An arginine on one strand of the target stands out at this site, with a run of the binder's CDR3 backbone hydrogen-bonded to it. The target is the mRNA interferase RelE/StbE from Actinopolymorpha, possibly a single domain of it, and the binder is a nanobody.

Target sequence: MTYTLDWRENALNSLAGYLDDDRAGVREVFTVLDELTANPYPPYATKIGSALRLRIGRYRIVYEIEDHTVTVLVIHVGRTN

Starting nanobody: QVQLQESGGGVVGPGGSLRLACAFSGRNISDFIMAWFRQTPGEERDFVAAINWETGRTSYGDFVEGRFTITRDNAKNTVNLQMNFLKPEDTADYYCAALDLASWDDDYDYWGQGTQVTVSS

Predicted complex (target, then binder):
């Protein structure tokens, strides 16, 4: 089953805002998120409350899974300095 | 300043029900995942339930086995835990906690003082 990747506006805007100074890192984040559409429960994701969290290089990605709509929703993106 | 205030704890017989509430104040609750944990003396805190305030997505600890339900009350900025079919092993201090989504680590940032639930005949 292939999940649809969806974004809260603030999360997408945050990731897009990092493109100017870390294009390679942002590309890696998109690559990993695209892989979630085939398997939204990878072993390297950590459960935090009702959500799942990935760390990809200097990025922290928080997402939720809605099985009924077959959707992965990215709800937060952050980065270390 | 974020503050969490639990209520609704008490003493109930086996098979009984209790409804816990956690009032949240100080910041916009929609920036948080709200959760319940429980702890017995000498043990680590156990995850009970969580809800993302904005999305309504929930998660439960395995021991809940469908007996507890976490909900949100938008009018009161309150998260509730309905506890049904209570067992003696559910006896614990129940803590409300809040996880700031913007925090870098996975730790819950804010905790309440706890409310005691005792299940005994």
């Amino acid at each position: 089953m292939t999940y649809t990747l969806d974004w809260r506006e603030n999360a997408l805007n945050s990731l897009a805002g990092y493109l100017d100074d870390d294009r390679a890192g942002v590309r890696e984040v998109f690559t990993v998120l695209d892989e979630l559409t085939a398997n939204p429960y990878p072993p390297y994701a950590t459960k935090i409350g009702s959500a799942l969290r990935l760390r990809i290089g200097r990025y922290r990605i928080v997402y939720e899974i809605e099985d009924h709509t077959v959707t992965v929703l990215v709800i937060h993106v952050g980065r270390t300095n | 300043q974020v503050q969490l205030q639990e209520s609704g704890g008490g003493v109930v017989g086996p098979g009984g029900s209790l409804r816990l509430a956690c009032a949240f104040s100080g910041r916009n609750i929609s920036d948080f995942i709200m959760a319940w944990f429980r702890q017995t003396p000498g043990e680590e805190r156990d995850f009970v339930a969580a809800i993302n305030w904005e999305t309504g997505r929930t998660s439960y600890g395995d021991f809940v086995e469908g007996r507890f339900t976490i909900t949100r009350d938008n009018a009161k900025n309150t998260v509730n835990l309905q506890m049904n079919f209570l067992k003696p092993e559910d006896t614990a201090d129940y803590y409300c906690a809040a996880l700031d989504l913007a925090s870098w680590d996975d730790d819950y940032d804010y905790w309440g003082q706890g409310t005691q639930v005792t299940v005994s005949s």

Numbering runs sequentially along each chain, not by an antibody scheme. That arginine is target R60, and target R53, R55, R58 and R79 share its basic patch. The binder's CDR2 meets target S50, E64, E66 and R8, while both loops reach the stretch from target K47 to G49. Every structure here is computed, and every verdict on binding is a prediction from a modelled interface, not a measurement. Each trial mutates the best binder so far, called the incumbent.

Trial 1. In CDR3, W104 lies against target R55, R58, Y59, R60, R79 and T80, and its backbone bonds to R55 and R60. Does W104E damage the modelled interface?

Result: Yes, predicted binding suffers badly, and the variant has no reliable placement on the target. Glutamate suits the patch's charge, but probably cannot replace a broad ring resting against arginine side chains.

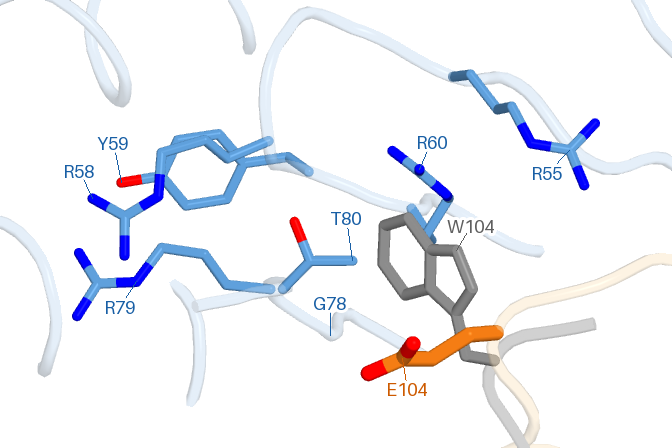
W104E beside target R55, R58, Y59, R60, R79 and T80, with the old side chain gray, the new one orange and target residues blue, as in every close-up. Each close-up shows one of several predicted models, with close polar atoms joined by dashes; only those that persist from model to model count as bonds in the text.

Trial 2. In CDR2, R57 touches target S50 and E64, bonds to S50 through its backbone and forms a salt bridge with target E66. Is R57S expected to increase affinity?

Result: No, little change is expected, and the incumbent stays. Serine keeps only the E64 contact, while binder A50 picks up target S50. The salt bridge seems dispensable in this design.

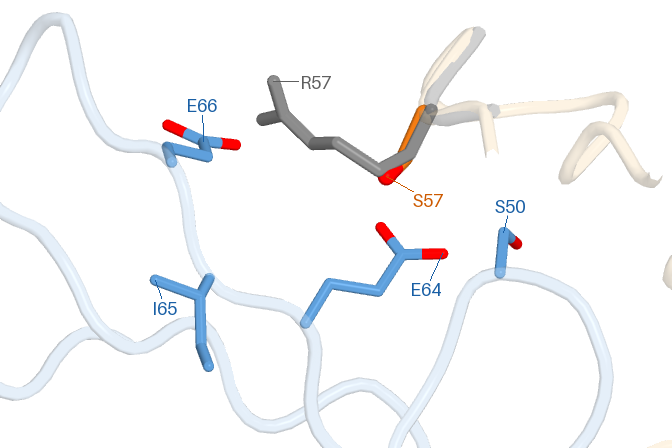
R57S beside target S50, E64, I65 and E66.

Trial 3. T55, in CDR2, rests against target E64 and hydrogen-bonds to it. Would T55H hurt predicted binding?

Result: Yes, it is predicted to hurt greatly, and no dependable complex emerges. A histidine ring may be too bulky to bond where the small hydroxyl does.

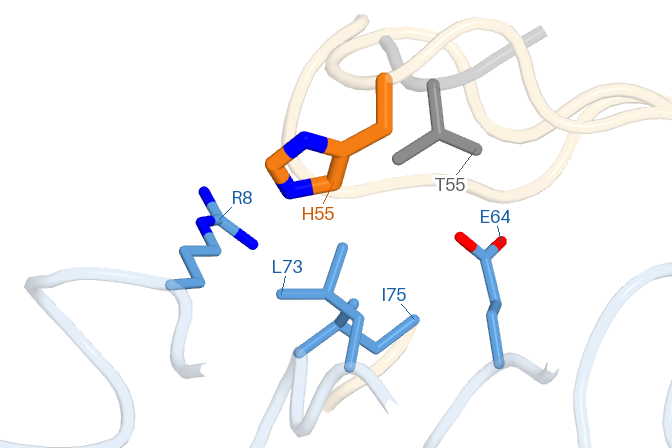
T55H beside target R8, E64, L73 and I75.

Trial 4. N52, in CDR2, touches and hydrogen-bonds to target E64, and its backbone bonds to target S50. Does N52T damage the modelled interface?

Result: No, it likely benefits binding, and this variant becomes the incumbent. Threonine keeps those contacts and adds a side-chain hydrogen bond to S50. Its short hydroxyl arm seems well placed to link both target residues.

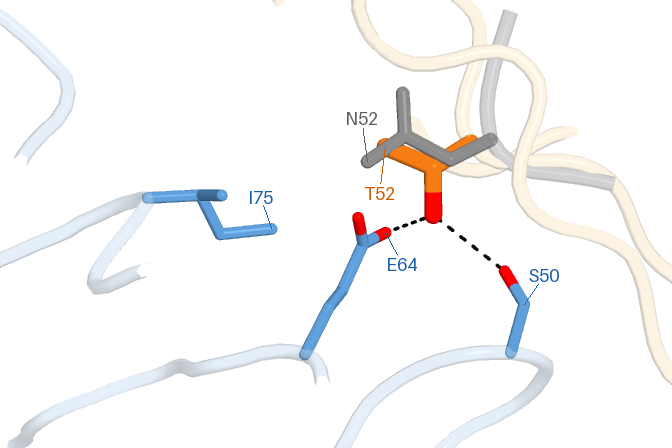
N52T beside target S50, E64 and I75.

Trial 5. Binder R57 now touches target E64, pairs with E66, and bonds to S50 and the backbone of I65. Is R57K expected to increase affinity?

Result: Yes, an increase is expected, and K57 joins T52 in the incumbent. Lysine makes the same contacts as arginine, so they do not explain the gain.

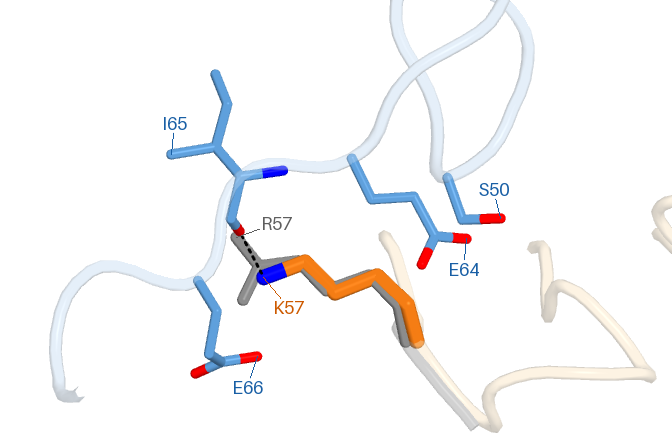
R57K beside target S50, E64, I65 and E66.

Trial 6. D105, in CDR3, only grazes target R55 and R60. Would D105N hurt predicted binding?

Result: Yes, it is predicted to hurt. The N105 backbone bonds to target R53 and that of binder A102 to R60, but W104 loses its R60 bond and D106 its contact with target I48. The loop appears to settle less favorably in this background.

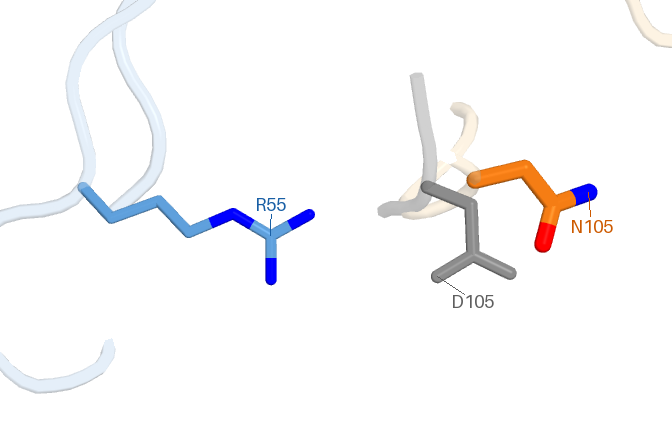
D105N beside target R55.

Trial 7. D106, in CDR3, leans on target I48 and forms salt bridges with R53, R55 and R60. Does D106V damage the modelled interface?

Result: Yes, predicted binding suffers severely. Valine merely brushes target T46, I48 and R53. Despite new contacts elsewhere, binder L101 leaves target I75 and W104 loses its R60 bond. The likely cause is the loss of an acid that offsets the clustered arginines.

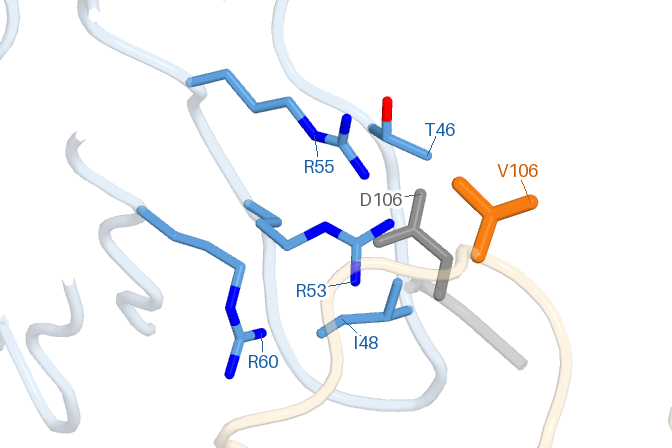
D106V beside target T46, I48, R53, R55 and R60.

Trial 8. In CDR2, K57 spans target S50 and E64 to E66, while S59 touches S50 and bonds to target K47. In CDR3, A102 skims target R60 and H76. Are K57R, S59T and A102D together expected to increase affinity?

Result: No, a large decrease is expected. D102 gains a salt bridge to R60 and a bond to H76, but binder L101 and S103 lose their backbone bonds to R60. Binder R57 misses E66, and T59 misses K47. The new charge pair may not repay these losses, though no single mutation can be blamed.

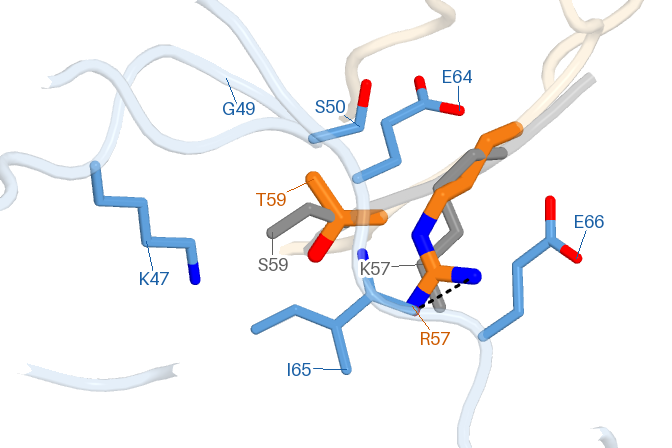
K57R and S59T beside target K47, G49, S50, E64, I65 and E66.

Trial 9. In CDR3, A102 skims target R60 and H76, the S103 backbone bonds to R60, and D106 pairs with target R53, R55 and R60. Would A102L, S103M and D106Y together hurt predicted binding?

Result: Yes, they are predicted to hurt heavily. L102 hardly reaches H76, and M103 holds no lasting contact. Y106 lies against target I48, R53, R60 and V62 but cannot form salt bridges. Losing the acid is a plausible cause, as in trial 7, though the other mutations may contribute.

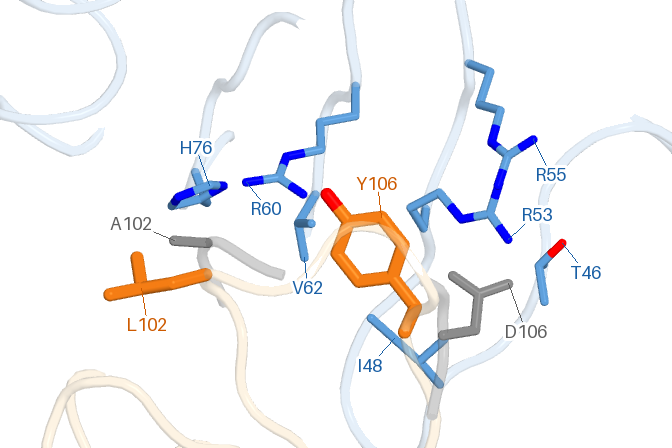
D106Y and A102L beside target T46, I48, R53, R55, R60, V62 and H76.

Trial 10. Binder K57 bonds through its backbone to target S50 and extends along target E64, I65 and E66. Does K57P damage the modelled interface?

Result: Yes, predicted binding suffers greatly, and the binder's position becomes uncertain. Serine is tolerated here in trial 2, so proline's rigid backbone, which has no amide hydrogen, is a likelier cause than the lost charge.

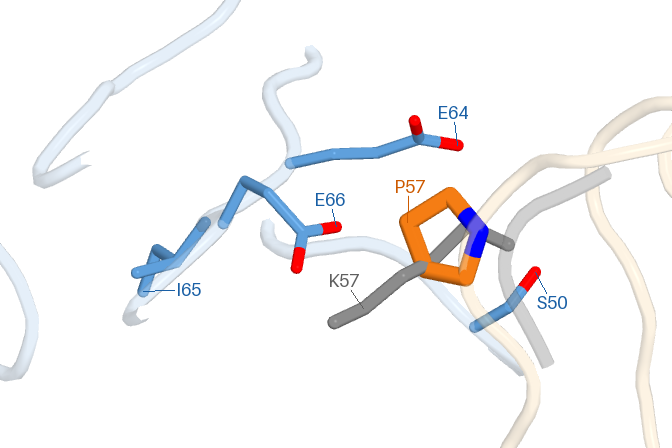
K57P overlaid on the incumbent's pose, beside target S50, E64, I65 and E66.

Trial 11. Binder T55 still touches and hydrogen-bonds to target E64. Is T55N expected to increase affinity?

Result: No, a steep decrease is expected, with no trustworthy binding arrangement. Asparagine and histidine can both donate hydrogen bonds, so threonine's shape and hydroxyl position probably matter more than polarity alone.

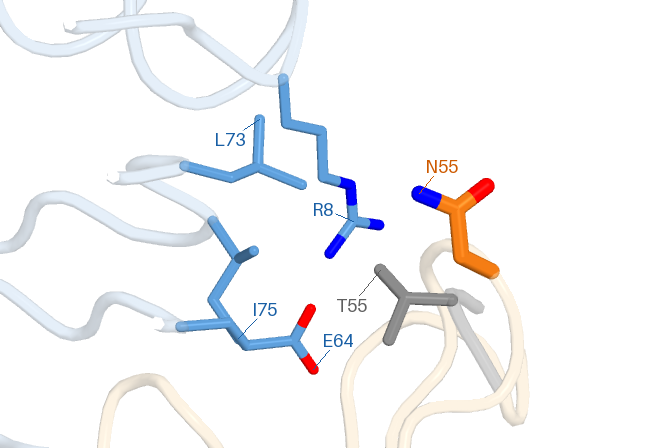
T55N beside target R8, E64, L73 and I75.

Trial 12. In CDR2, E54 forms a salt bridge with target R8. In CDR3, L99 brushes target I48, and D105 grazes target R55 and R60. Would E54A, L99A and D105N together hurt predicted binding?

Result: No, they are predicted to help, and all three enter the incumbent. A54 touches R8 without the salt bridge, and the N105 backbone bonds to target R53 and R60. Binder A99, I33 and Y108 now close around I48, although L101 loses its bonds to target R60 and H76, and S59 its bond to target K47. A smaller residue 99 may let its neighbors approach, but credit cannot be divided. D105N alone scores as a loss in trial 6, so its effect may depend on its company.

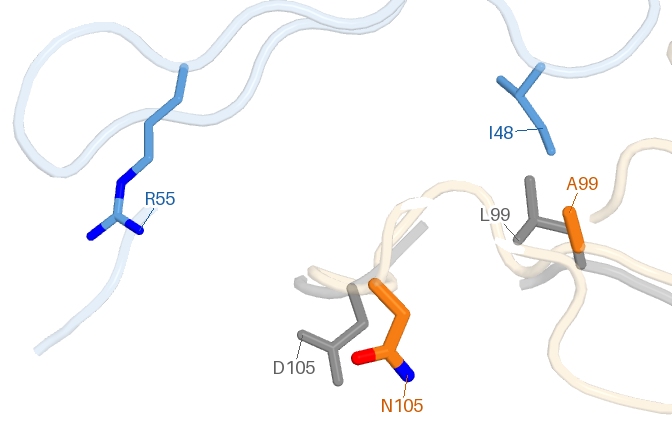
D105N and L99A beside target I48 and R55.

Trial 13. I33, in CDR1, rests on target I48. In CDR2, T58 grazes target S50 and S59 sits against it. Do I33V, T58Q and S59R together damage the modelled interface?

Result: Yes, predicted binding suffers badly. V33 only skims I48, and Q58 still grazes S50. R59 bonds to the backbone of target G49 but brings positive charge close to target K47. Binder F47, in the framework, leaves G49, and N105 loses its bond to target R60. Repulsion and looser packing may both contribute.

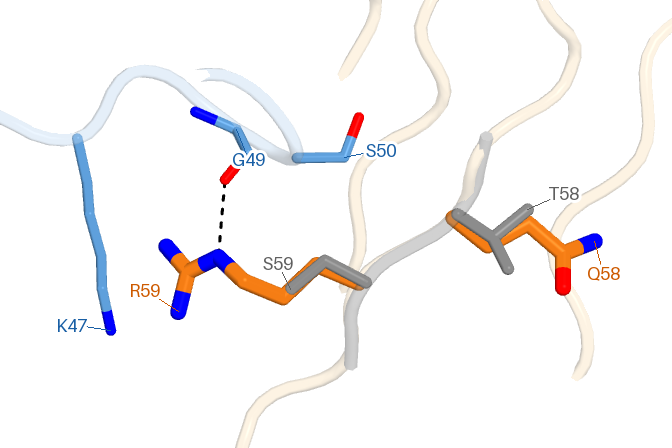
S59R and T58Q beside target K47, G49 and S50.

Trial 14. Binder K57 pairs with target E66, and the N105 backbone bonds to target R53 and R60. Y108, in CDR3, touches target I48 and bonds to the G49 backbone. Are K57F, N105D and Y108F together expected to increase affinity?

Result: No, a large decrease is expected, and the model finds no convincing fit. Phenylalanine puts a nonpolar ring near the target's glutamates at position 57 and removes a bonding hydroxyl at 108. Either could matter, as could the restored aspartate.

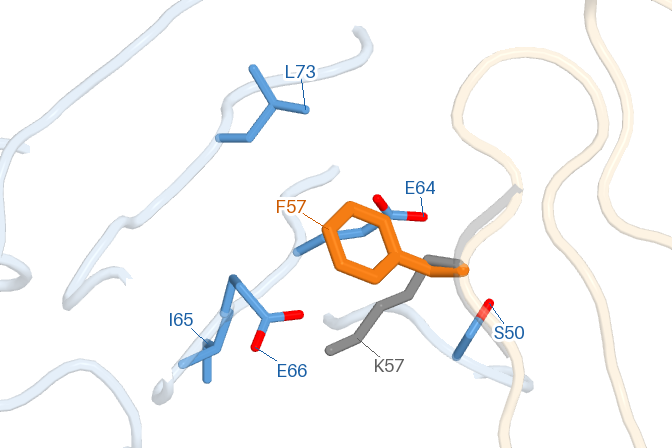
K57F overlaid on the incumbent's pose, beside target S50, E64, I65, E66 and L73.

Trial 15. M34, in CDR1, has no stable target contact. Binder A54 touches target R8, and A102 skims target H76. Would M34L, A54D and A102R together hurt predicted binding?

Result: Yes, they are predicted to hurt. L34 stays out of contact, D54 forms a salt bridge with R8, and R102 rests against H76. Binder L101 also regains its bonds to target R60 and H76. These gains do not explain the decline, though an extra arginine near the basic patch may be unwelcome.

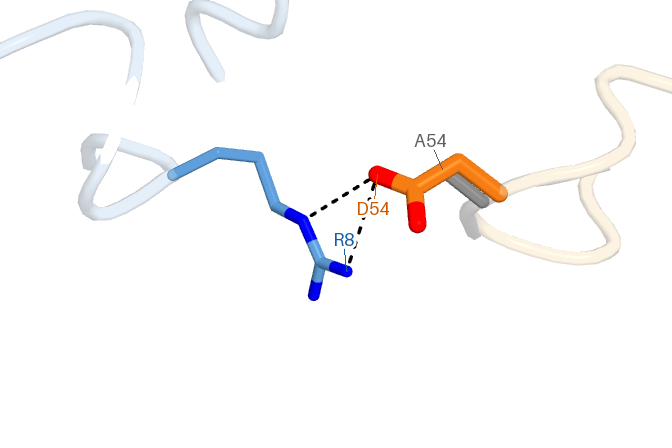
A54D beside target R8.

Trial 16. In CDR2, T52 and T55 both bond to target E64, T52 also bonds to target S50, and K57 pairs with target E66. Do T52L, T55Y and K57S together damage the modelled interface?

Result: Yes, predicted binding suffers severely, and no credible docking remains. Serine at 57 is tolerated in an earlier design, so suspicion falls mainly on replacing both threonines with larger side chains.

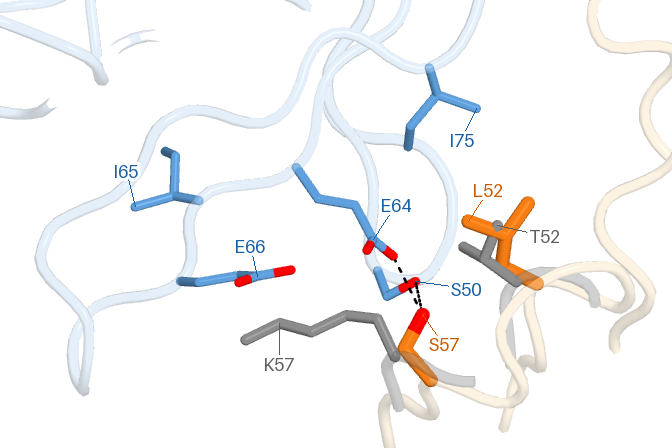
K57S and T52L beside target S50, E64, I65, E66 and I75.

Trial 17. S103, in CDR3, bonds through its backbone to target R60. Is S103Y expected to increase affinity?

Result: No, a decrease is expected. The Y103 backbone bonds to target R53 instead. Binder W104 loses contact with target Y59 and R79, and N105 loses its R60 bond. A bulky residue here probably shifts the loop and its tryptophan.

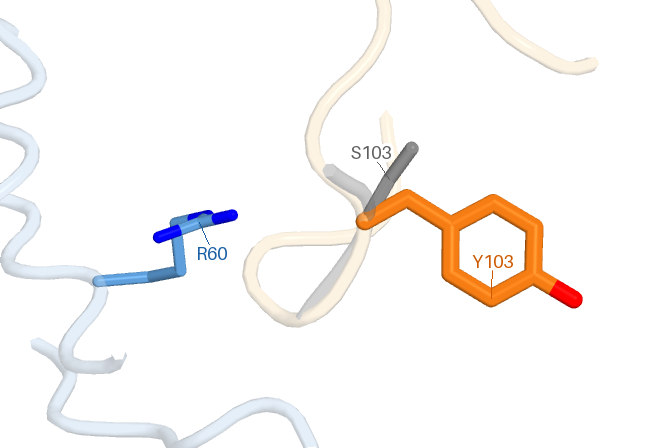
S103Y beside target R60.

Trial 18. Binder A54 touches target R8, T58 grazes target S50, and A102 skims target H76. Would A54D, T58P and A102R together hurt predicted binding?

Result: Yes, they are predicted to hurt. D54 again pairs with R8 and R102 meets H76, while P58 only grazes S50. Binder L101 and W104 gain contacts, but F47 leaves target G49 and N105 loses its bond to target R60. The mutations shared with trial 15 are the natural suspects, though neither is tested alone.

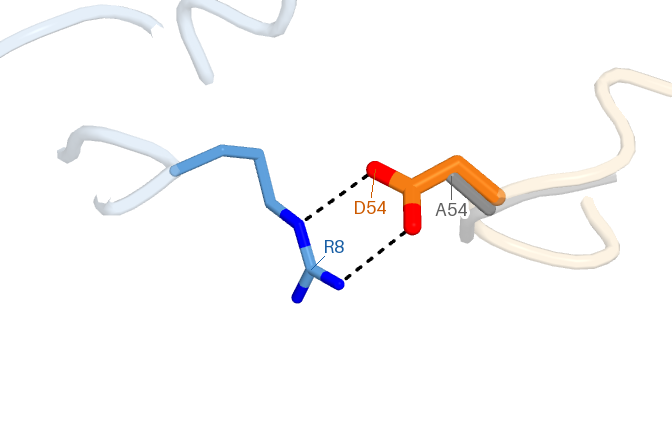
A54D beside target R8.

Trial 19. I33, in CDR1, rests on target I48. Does I33L damage the modelled interface?

Result: Yes, binding likely suffers. Leucine meets target G49 instead of I48, and binder N105 loses its bond to target R60. Valine also loosens the I48 contact in trial 13, which suggests that both isoleucine's length and its branching suit this spot.

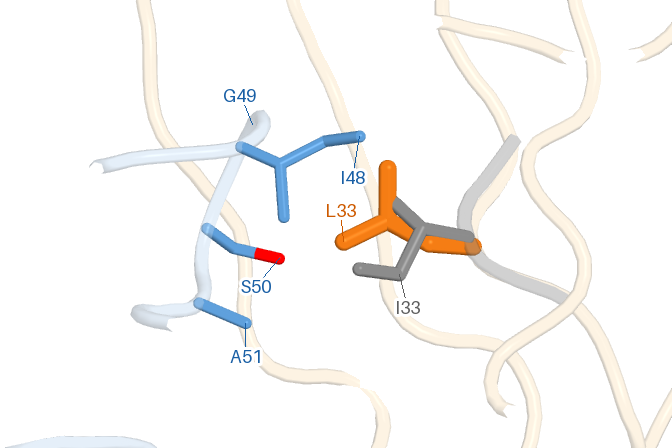
I33L beside target I48, G49, S50 and A51.

The best design overall comes from trial 12 and carries N52T, E54A, R57K, L99A and D105N. It is predicted to bind far better than the starting nanobody, with a confidently modelled interface.

Final nanobody: QVQLQESGGGVVGPGGSLRLACAFSGRNISDFIMAWFRQTPGEERDFVAAITWATGKTSYGDFVEGRFTITRDNAKNTVNLQMNFLKPEDTADYYCAAADLASWNDDYDYWGQGTQVTVSS

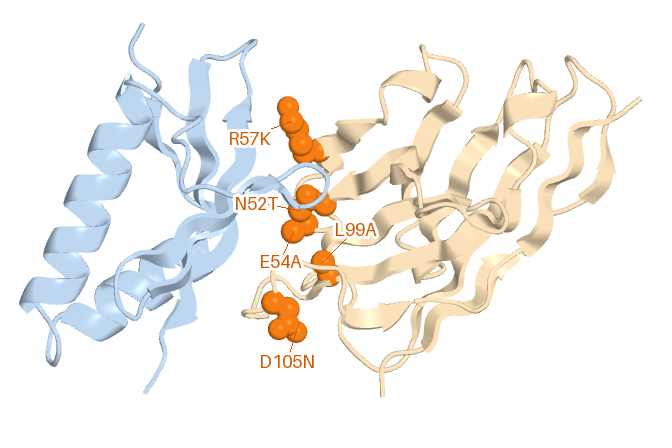
The whole final complex, with the target pale blue, the binder pale orange and side chains that differ from the start shown as orange spheres.

At the target's arginine patch, the predictions favor tryptophan at binder position 104, aspartate at 106 and small residues at 102 and 103, with the CDR3 backbone bonded to target R60. D106 is not among the final model's clear contacts, so its support comes from earlier designs. At target S50 and E64, they favor compact threonines at 52 and 55, with lysine at 57 reaching target E66. Around target I48 and G49, they favor isoleucine at 33 and tyrosine at 108, backed by framework F47. Alanines at 54 and 99 and asparagine at 105 are favored only as a set.

The predictions argue against replacing T55 or W104, removing the acid at 106, putting proline at 57 or enlarging 103. Arginine at 59 or 102 is also suspect, though tested only in combination. Added salt bridges to target R8 or R60 do not by themselves signal better predicted binding, and the favored design relies instead on well-placed hydrogen bonds and close packing.